The target is a C40 family peptidase from Mycobacteriaceae.

Target sequence: MSPMGAVSSLGGSGGDGPLSGDLKSRLDQFVSKTAGVVEYAWGAGHDPSHPGISQGTHDGGGYADQCGDYNKQGVDCSGYTRWALAAITGNDVLGASTSQSQYAGGTAVSSPRAADLAFPPSAFSGSGGPHHVQLYIGNGMIAEAPQSGETVRVRPVTPGTVFRRYLSEAAA

Starting nanobody, numbered sequentially along the chain: DVQLVESGGGLVQPGGSLRLSCAASESITDSNTMAWYRQGPGEQRELVAVILGKDFTIYADSVKGRFTISRDNAKNMVYLLMSNLRPEDTAVYYCNRLAASPWGQGTQVTVSS

Modelled complex:
Amino acid sequence: MSPMGAVSSLGGSGGDGPLSGDLKSRLDQFVSKTAGVVEYAWGAGHDPSHPGISQGTHDGGGYADQCGDYNKQGVDCSGYTRWALAAITGNDVLGASTSQSQYAGGTAVSSPRAADLAFPPSAFSGSGGPHHVQLYIGNGMIAEAPQSGETVRVRPVTPGTVFRRYLSEAAA
Amino acid sequence: DVQLVESGGGLVQPGGSLRLSCAASESITDSNTMAWYRQGPGEQRELVAVILGKDFTIYADSVKGRFTISRDNAKNMVYLLMSNLRPEDTAVYYCNRLAASPWGQGTQVTVSS
């Protein structure tokens, strides 16, 4: 038995080529099942043991509390990206992580490919790293859990968006 | 840790069907995303099917239209109904909570004429 490539990744990855057809198909299936359906909920999607929909939490009296997020089942921005990568690969690649942690990991790429994490300029409006993350889904589009009161949605990439790649394709 | 035990594999002819079962040692709920994987001889374990929540399902292209993942939370069971089986479906099949649980021994499926 020969383990194909490195245990979890391949050499030579770094922005070349499209996501494999099968992974892209699974990503499209995931987005089509979640967009317009799954609610944004502050703090949701971060169960340490598994990704996916969970109960929202309190934000200390802010906008999420005003929207009742603590009574919703959903995901927040970084919970959506975590869930997506886990659902299409079968492994919890990102783990329970914040948008800041997701920006700090992976490989920076200048040309995005489907399944890359996307960080729009507006996410950097404060200090301490980005407060938002989106999922690049190809063709200049992202999917995101945007904010309290909304569901997952698909939108064009904002100019100036930067990208982080977590998924290596089989290079063989 | 949730222990997962796979069963229902066997020898079948091409075009045949099998239903695989996955028994969980503890309660599983719709918040647990469950998946089936397979590993052929000399290959890495690959994702086959995912069930998100009650009935949101995602399939690898190679099995889409032929395999159906389902769950019965009251029985702590996840199933994989495989139809129109092909020799390339020969593998050990595993279930898991997106790799968050210890792997079971799997159940062998062999498709041979």

All structures here are predictions, and computation rather than experiment decides whether a change strengthens, weakens or maintains binding.

What happens when the binder takes N32S in CDR1 and L98Q in CDR3?

Result: The variant is computed to be strongly unfavorable, and the starting design remains the parent. In the parent, N32 hydrogen-bonds to target H50, while L98 rests against target P51, A86 and G90. Serine has a shorter reach than asparagine, and glutamine brings a polar amide to a largely nonpolar patch. Either could hurt, but the variant has no reliable pose to inspect.

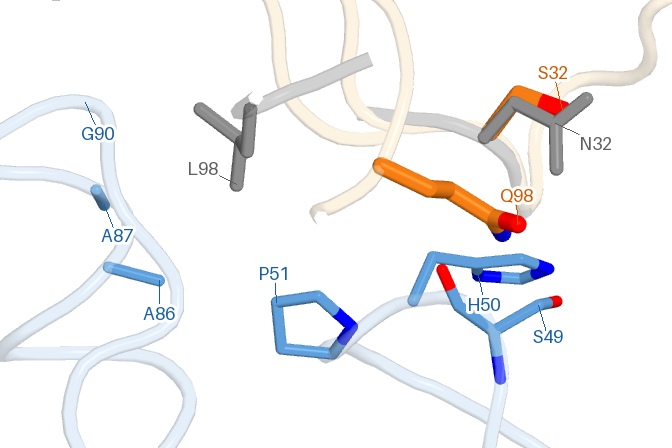
N32S and L98Q overlaid on the parent's pose near target H50, P51 and A86, with old side chains gray, new ones orange and target residues blue. These views use one predicted model apiece and draw its polar contacts as dashes; the text counts only contacts that most of the models share.

How does the binder fare with S31Q in CDR1 and L98D?

Result: This pair is computed to be very unfavorable, with no dependable placement on the target. Binder S31 bonds to target H50 through the backbone, an interaction glutamine could in principle keep. Aspartate at 98 is the likelier problem, since burying a charge against target P51 and A86 would cost it its surrounding water.

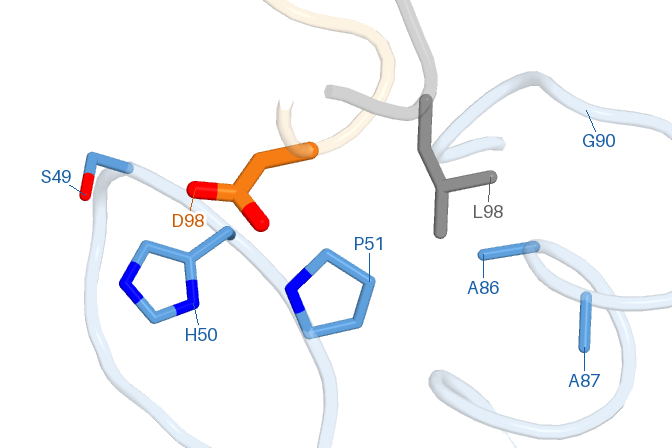
L98D overlaid on the parent's pose, beside target P51, A86 and G90.

What about S31Q together with I58T in CDR2?

Result: The combination is computed to be strongly unfavorable. Binder I58 lies against R26, Q29 and F30 on a target helix, where an aromatic ring and the carbon stretches of two polar side chains offer a greasy surface. Threonine keeps the branched shape but is smaller and more polar. The complex becomes uncertain, and S31Q may share the blame.

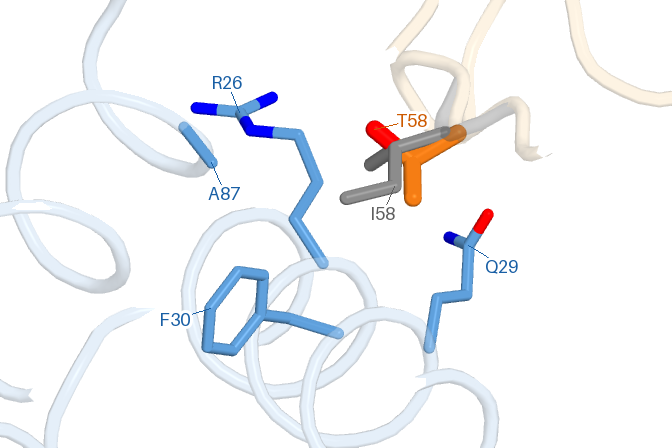
I58T overlaid on the parent's pose, beside target R26, Q29 and F30.

What do T57W in CDR2 and A99H in CDR3 do?

Result: Together they are computed to be highly unfavorable. Binder T57 only grazes target Q29 and K33, and A99 sits against target N91. Both substitutions add bulky rings, and since no convincing pose emerges, crowding is a possible explanation. A light contact does not necessarily mean there is space to fill.

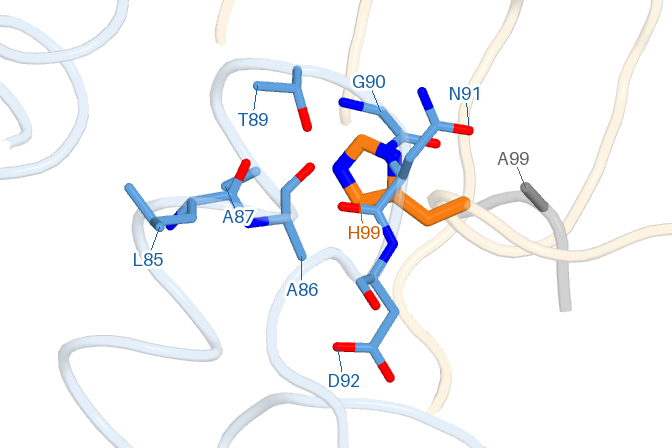
A99H overlaid on the parent's pose, near target G90, N91 and D92.

How do two CDR2 substitutions, V50I and I58L, play out?

Result: Though chemically mild, they are computed to be strongly unfavorable. Binder V50 just brushes target A87, and isoleucine adds one carbon there. Leucine at 58 keeps the size of isoleucine but moves the branch point that faces target R26, Q29 and F30. Shape may matter as much as hydrophobicity, although the variant docks too uncertainly to tell.

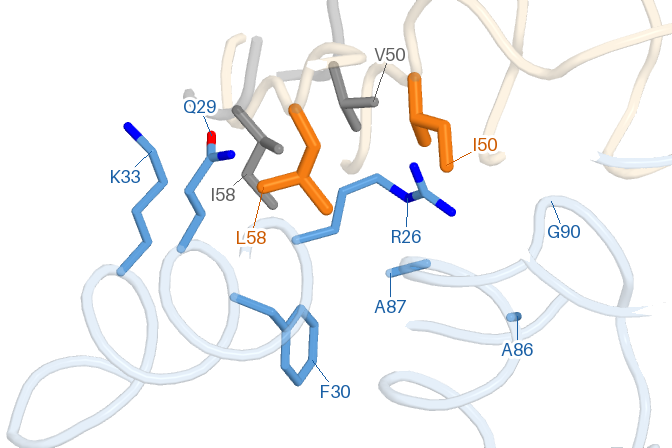
V50I and I58L with target R26, Q29, F30 and A87.

What is the effect of F56L in CDR2 with A99S?

Result: The variant is computed to be very unfavorable and has no trustworthy pose. The parent's F56 ring covers target K33 and V37, a natural match for a lysine's carbon chain and a valine's methyl groups. Leucine offers less surface and no flat face, while serine adds a hydroxyl beside target N91. Their effects cannot be separated.

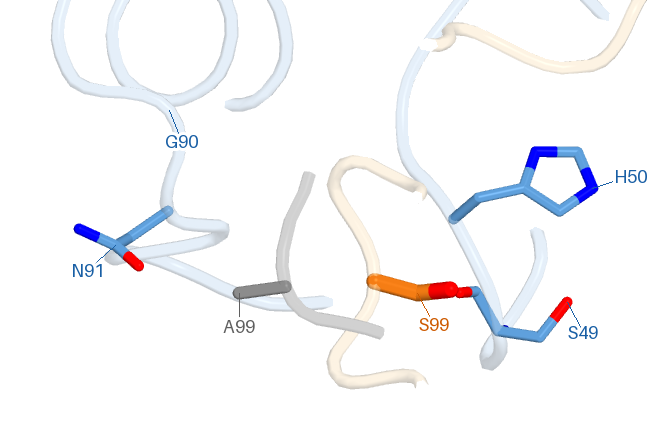
A99S overlaid on the parent's pose, near target G90 and N91.

What if A99S is paired with Y59Q in CDR2?

Result: This pairing is computed to be strongly unfavorable, again without a well-defined complex. Binder Y59 makes a backbone hydrogen bond to target Q29, which should not require a tyrosine, so the contacts offer little explanation. Sharing A99S with the previous variant casts suspicion on the serine without proving it responsible.

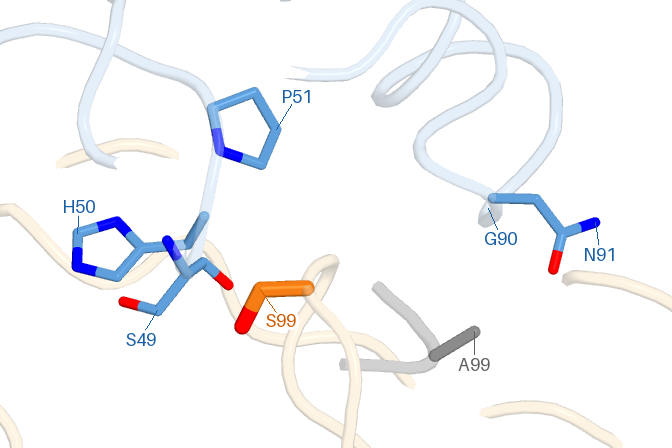
A99S overlaid on the parent's pose, with target H50, P51 and N91.

How does the binder respond to N32D and G53I in CDR2?

Result: The change is computed to be strongly favorable, and this variant becomes the parent. Binder G53 had no persistent contact, but the new isoleucine meets the target's own I53, a hydrophobic pairing that glycine cannot supply. D32 gives up the hydrogen bond to target H50 and now only skims it.

Elsewhere, binder S31 gains contact with target I53, binder K54 with target V37, and binder R97 with target H50. The added nonpolar packing is an appealing explanation for the gain, but the two substitutions arrive together and neither can take sole credit.

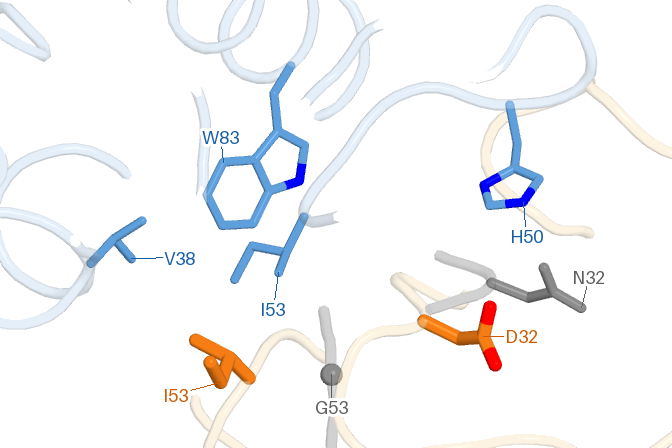
G53I and N32D with target V38, H50, I53 and W83.

What comes of adding Y59T and the CDR3 substitution S101K?

Result: The pair is computed to be favorable, so the new parent carries both, along with N32D and G53I. Binder T59 keeps the backbone hydrogen bond to target Q29, showing that this bond needs no aromatic ring. K101, like the serine before it, makes no lasting target contact.

The differences appear elsewhere. Binder A99 gains contacts with target P51, N91 and D92, while binder L47, L98 and A100 lose contacts with target I88, P51 and H50, respectively. CDR3 may be settling differently, but the substituted residues' own contacts do not explain the improvement.

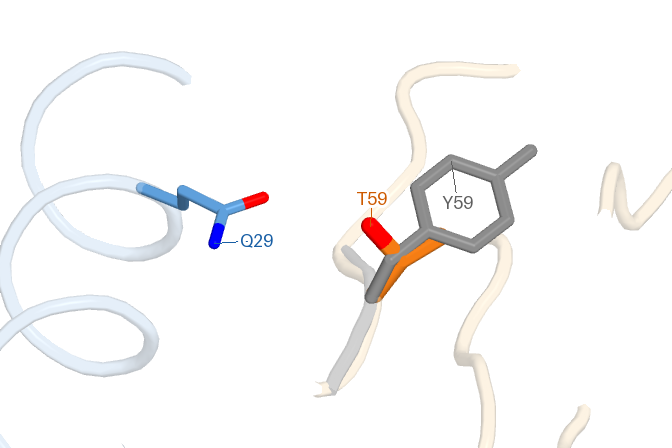
Y59T beside target Q29.

What do the neighboring CDR3 substitutions R97K and L98M do?

Result: They are computed to be unfavorable, and the parent stands. Lysine still touches target H50, as arginine did. Methionine keeps the leucine's contacts with target A86 and A87 and also reaches P51. However, binder A99 loses P51, and the hydrogen bonds from binder T59 to target Q29 and binder D61 to target S25 disappear. A local change may be shifting the whole binder, at the expense of distant bonds.

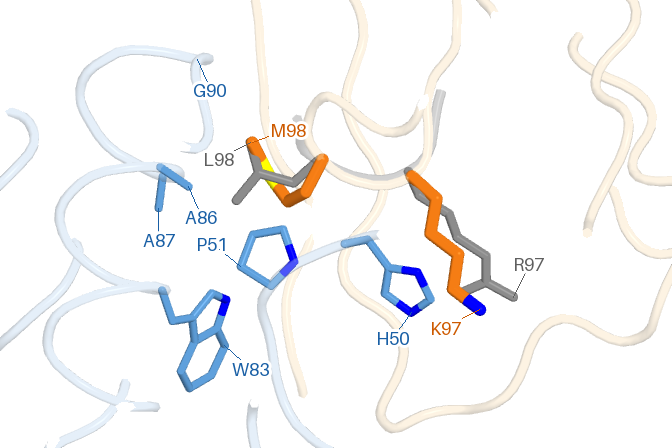
R97K and L98M with target H50, P51, A86 and A87.

How does I58L combine with L98F?

Result: This variant is computed to be strongly unfavorable. Phenylalanine extends the contacts of position 98 from target A86 and A87 to P51 and W83, but L58 holds only target Q29 and F30, letting go of R26. Binder F56 loses target V37, and the hydrogen bonds from binder T59 and D61 to target Q29 and S25 are lost too. More contact at one position can accompany a poorer fit overall.

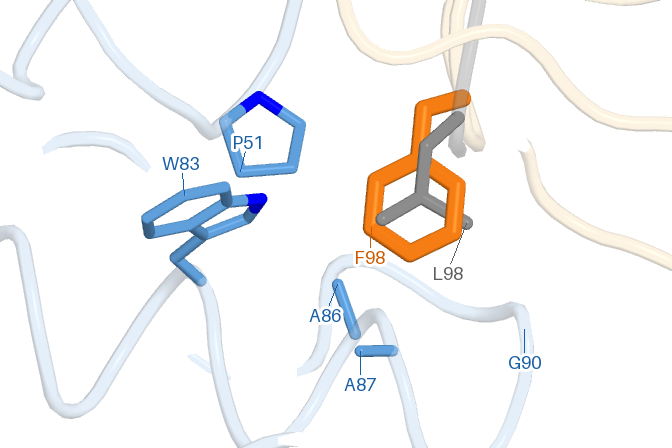
L98F with target P51, W83, A86 and A87.

What happens with T57S and L98E?

Result: The outcome is computed to be very unfavorable, and the binder finds no clear position. In this parent, binder T57 makes a backbone hydrogen bond to target K33, which serine could plausibly preserve. Glutamate would put a carboxylate against the methyl groups of target A86 and A87. As with L98D, an unpaired charge on a nonpolar surface is a reasonable suspect.

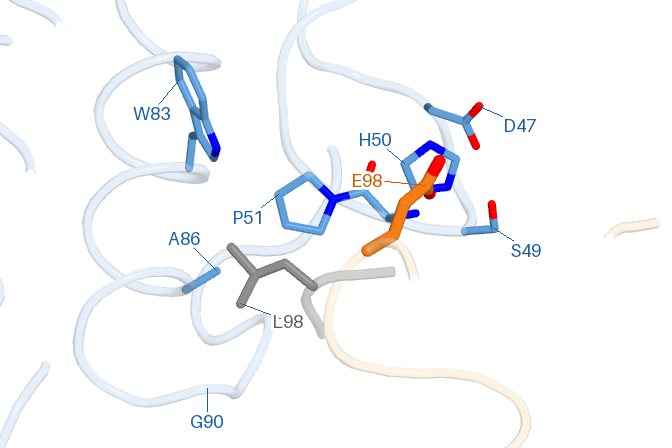
L98E overlaid on the parent's pose, near target P51, W83 and A86.

How do S31T and F56E affect the design?

Result: They are computed to be highly unfavorable. Threonine adds a methyl group where binder S31 meets target I53. Glutamate at 56 could in theory pair with target K33, but it removes the ring that covers both K33 and V37. No credible pose supports such a salt bridge, and the result is consistent with a preference for nonpolar coverage here.

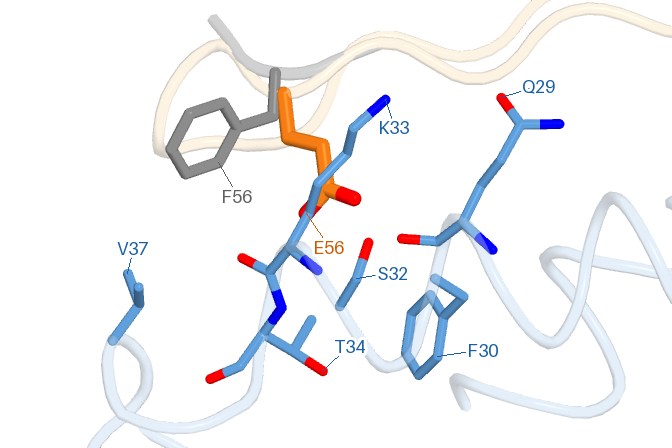
F56E overlaid on the parent's pose, near target K33, T34 and V37.

What about T59S with L98V?

Result: The pair is computed to be strongly unfavorable, leaving the binding geometry unresolved. Serine retains the backbone that bonds binder position 59 to target Q29. Valine is shorter than leucine and branches closer to the main chain, so it may fall short of target A86 and A87 or alter the shape of CDR3.

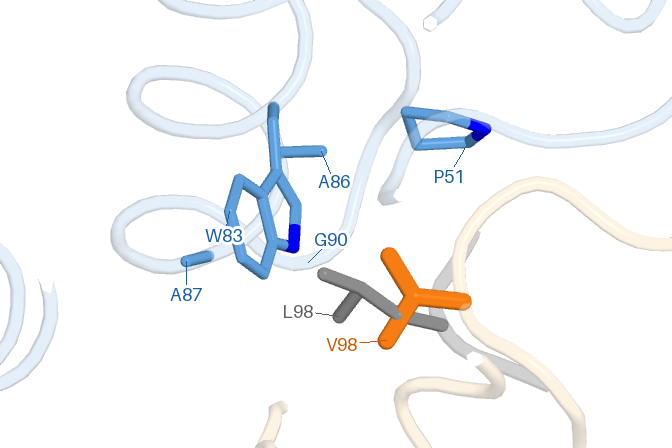
L98V overlaid on the parent's pose, near target W83, A86 and A87.

What follows from K54T and I58F, both in CDR2?

Result: The variant is computed to be very unfavorable and cannot be placed with confidence. Binder K54 leans on target V37, a contact that the shorter threonine might miss. Phenylalanine at 58 must fit a large, rigid ring where isoleucine meets target R26, Q29 and F30. Lost reach and added crowding are both plausible causes.

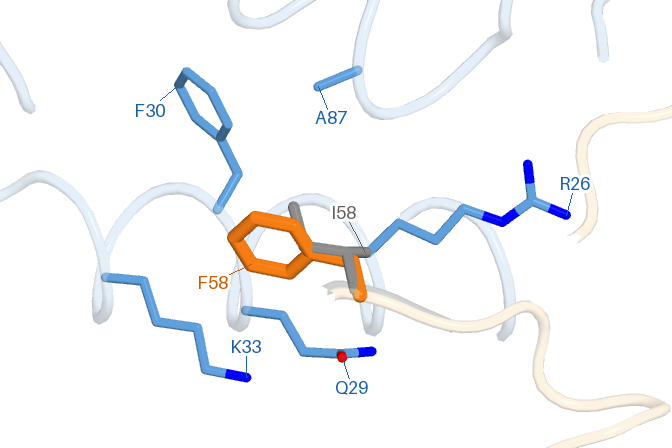
I58F overlaid on the parent's pose, beside target R26, Q29 and F30.

How does R97K fare alongside L98I?

Result: This combination is computed to be strongly unfavorable. The parent's R97 touches target H50 and its L98 touches target A86 and A87, but the variant yields no reliable pose. It differs from the R97K and L98M variant only at 98, so with lysine at 97, isoleucine is predicted to do worse than methionine. Branching near the backbone may suit this spot less than a flexible chain does.

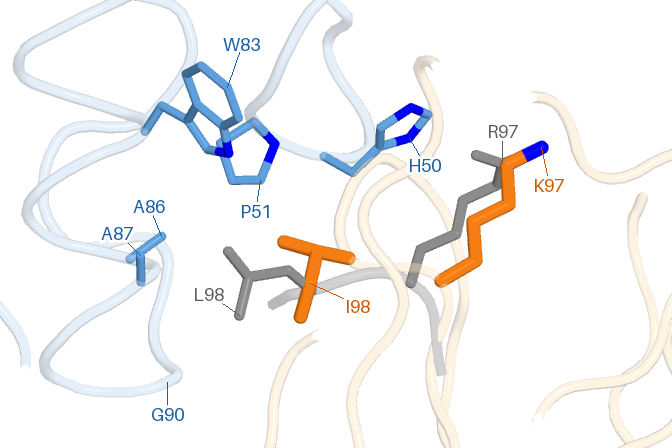
R97K and L98I overlaid on the parent's pose, with target H50, A86 and A87.

What is the effect of I58T with L98G?

Result: It is computed to be highly unfavorable, with no well-defined complex. Threonine reduces the binder's nonpolar surface against target R26, Q29 and F30, while glycine removes the side chain facing target A86 and A87 and makes CDR3 more flexible. Two separate packing sites are probably weakened at once.

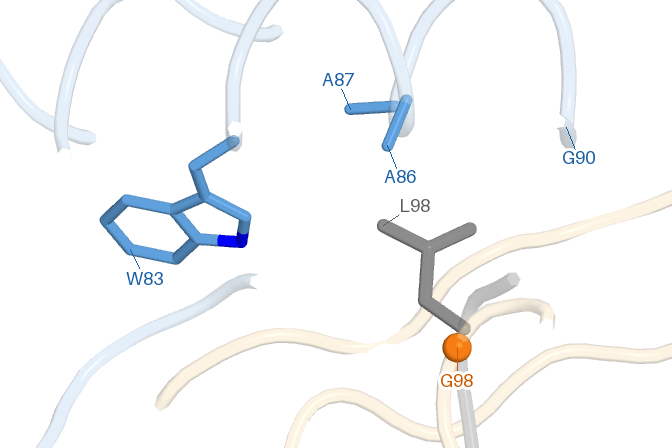
L98G overlaid on the parent's pose, near target W83, A86 and A87.

What happens when the binder takes I53L and L98I?

Result: The exchange is computed to be unfavorable, and the parent is kept. Binder L53 touches target V38 instead of target I53, while I98 keeps target A86 and A87 and adds P51. Binder K54 and F56 both lose target V37, and binder T57 loses its backbone bond to target K33. These losses cluster in CDR2, suggesting that the leucine repositions that loop, though L98I may contribute.

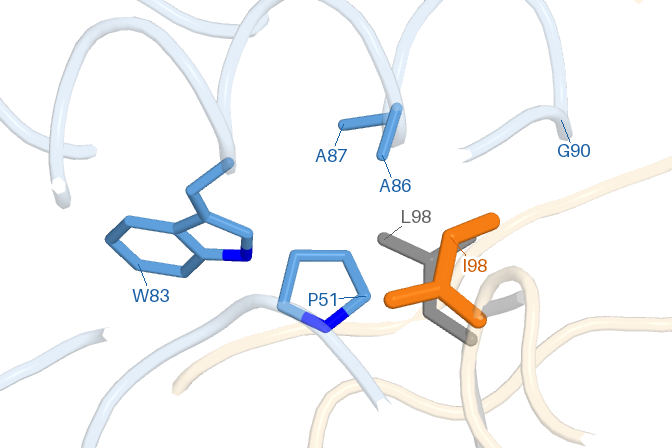
L98I with target P51, W83, A86 and A87.

The best design overall carries N32D, G53I, Y59T and S101K. It has a confidently predicted interface and is computed to be much more favorable than the start.

Final sequence: DVQLVESGGGLVQPGGSLRLSCAASESITDSDTMAWYRQGPGEQRELVAVILIKDFTITADSVKGRFTISRDNAKNMVYLLMSNLRPEDTAVYYCNRLAAKPWGQGTQVTVSS

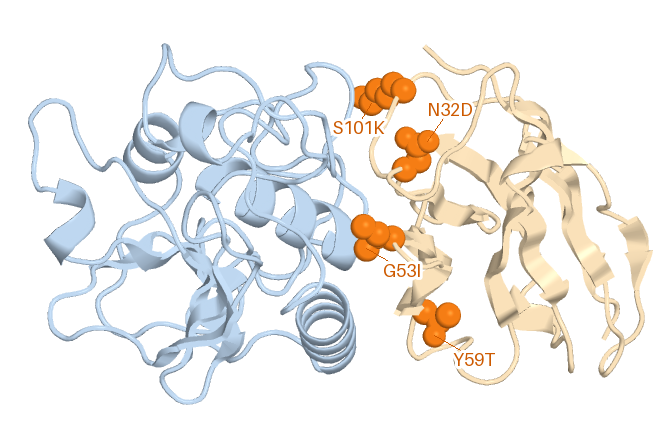
The final complex, with the target pale blue, the binder pale orange and the side chains that differ from the start as orange spheres.

The predictions favor a binder with closely fitted nonpolar side chains, many of them in CDR2. That means isoleucine at 58 against target R26, Q29 and F30, phenylalanine at 56 over target K33 and V37, and isoleucine at 53 against target I53. Binder L52 and K54 extend this surface to target W83 and V37. In CDR3, the preferred arrangement is R97 against target H50, L98 on target A86 and A87, and a small A99 beside target P51, N91 and D92.

Hydrogen bonds accompany that packing. Binder T57 and T59 make backbone bonds to target K33 and Q29, and binder T33 bonds to target W83. In the framework, Y37 bonds to the backbone of target G90, and D61 bonds to target S25 and, through the backbone, to D22 despite their like charges.

The predictions argue against charge at binder positions 56 and 98, and against making 58 or 98 smaller, more polar or aromatic. Even swaps between leucine and isoleucine appear only in variants that fare worse. Because every substitution came with a partner, these preferences are inferences, but they point toward preserving the existing fit and adding contact only where the hydrogen bonds to target S25, Q29 and K33 survive.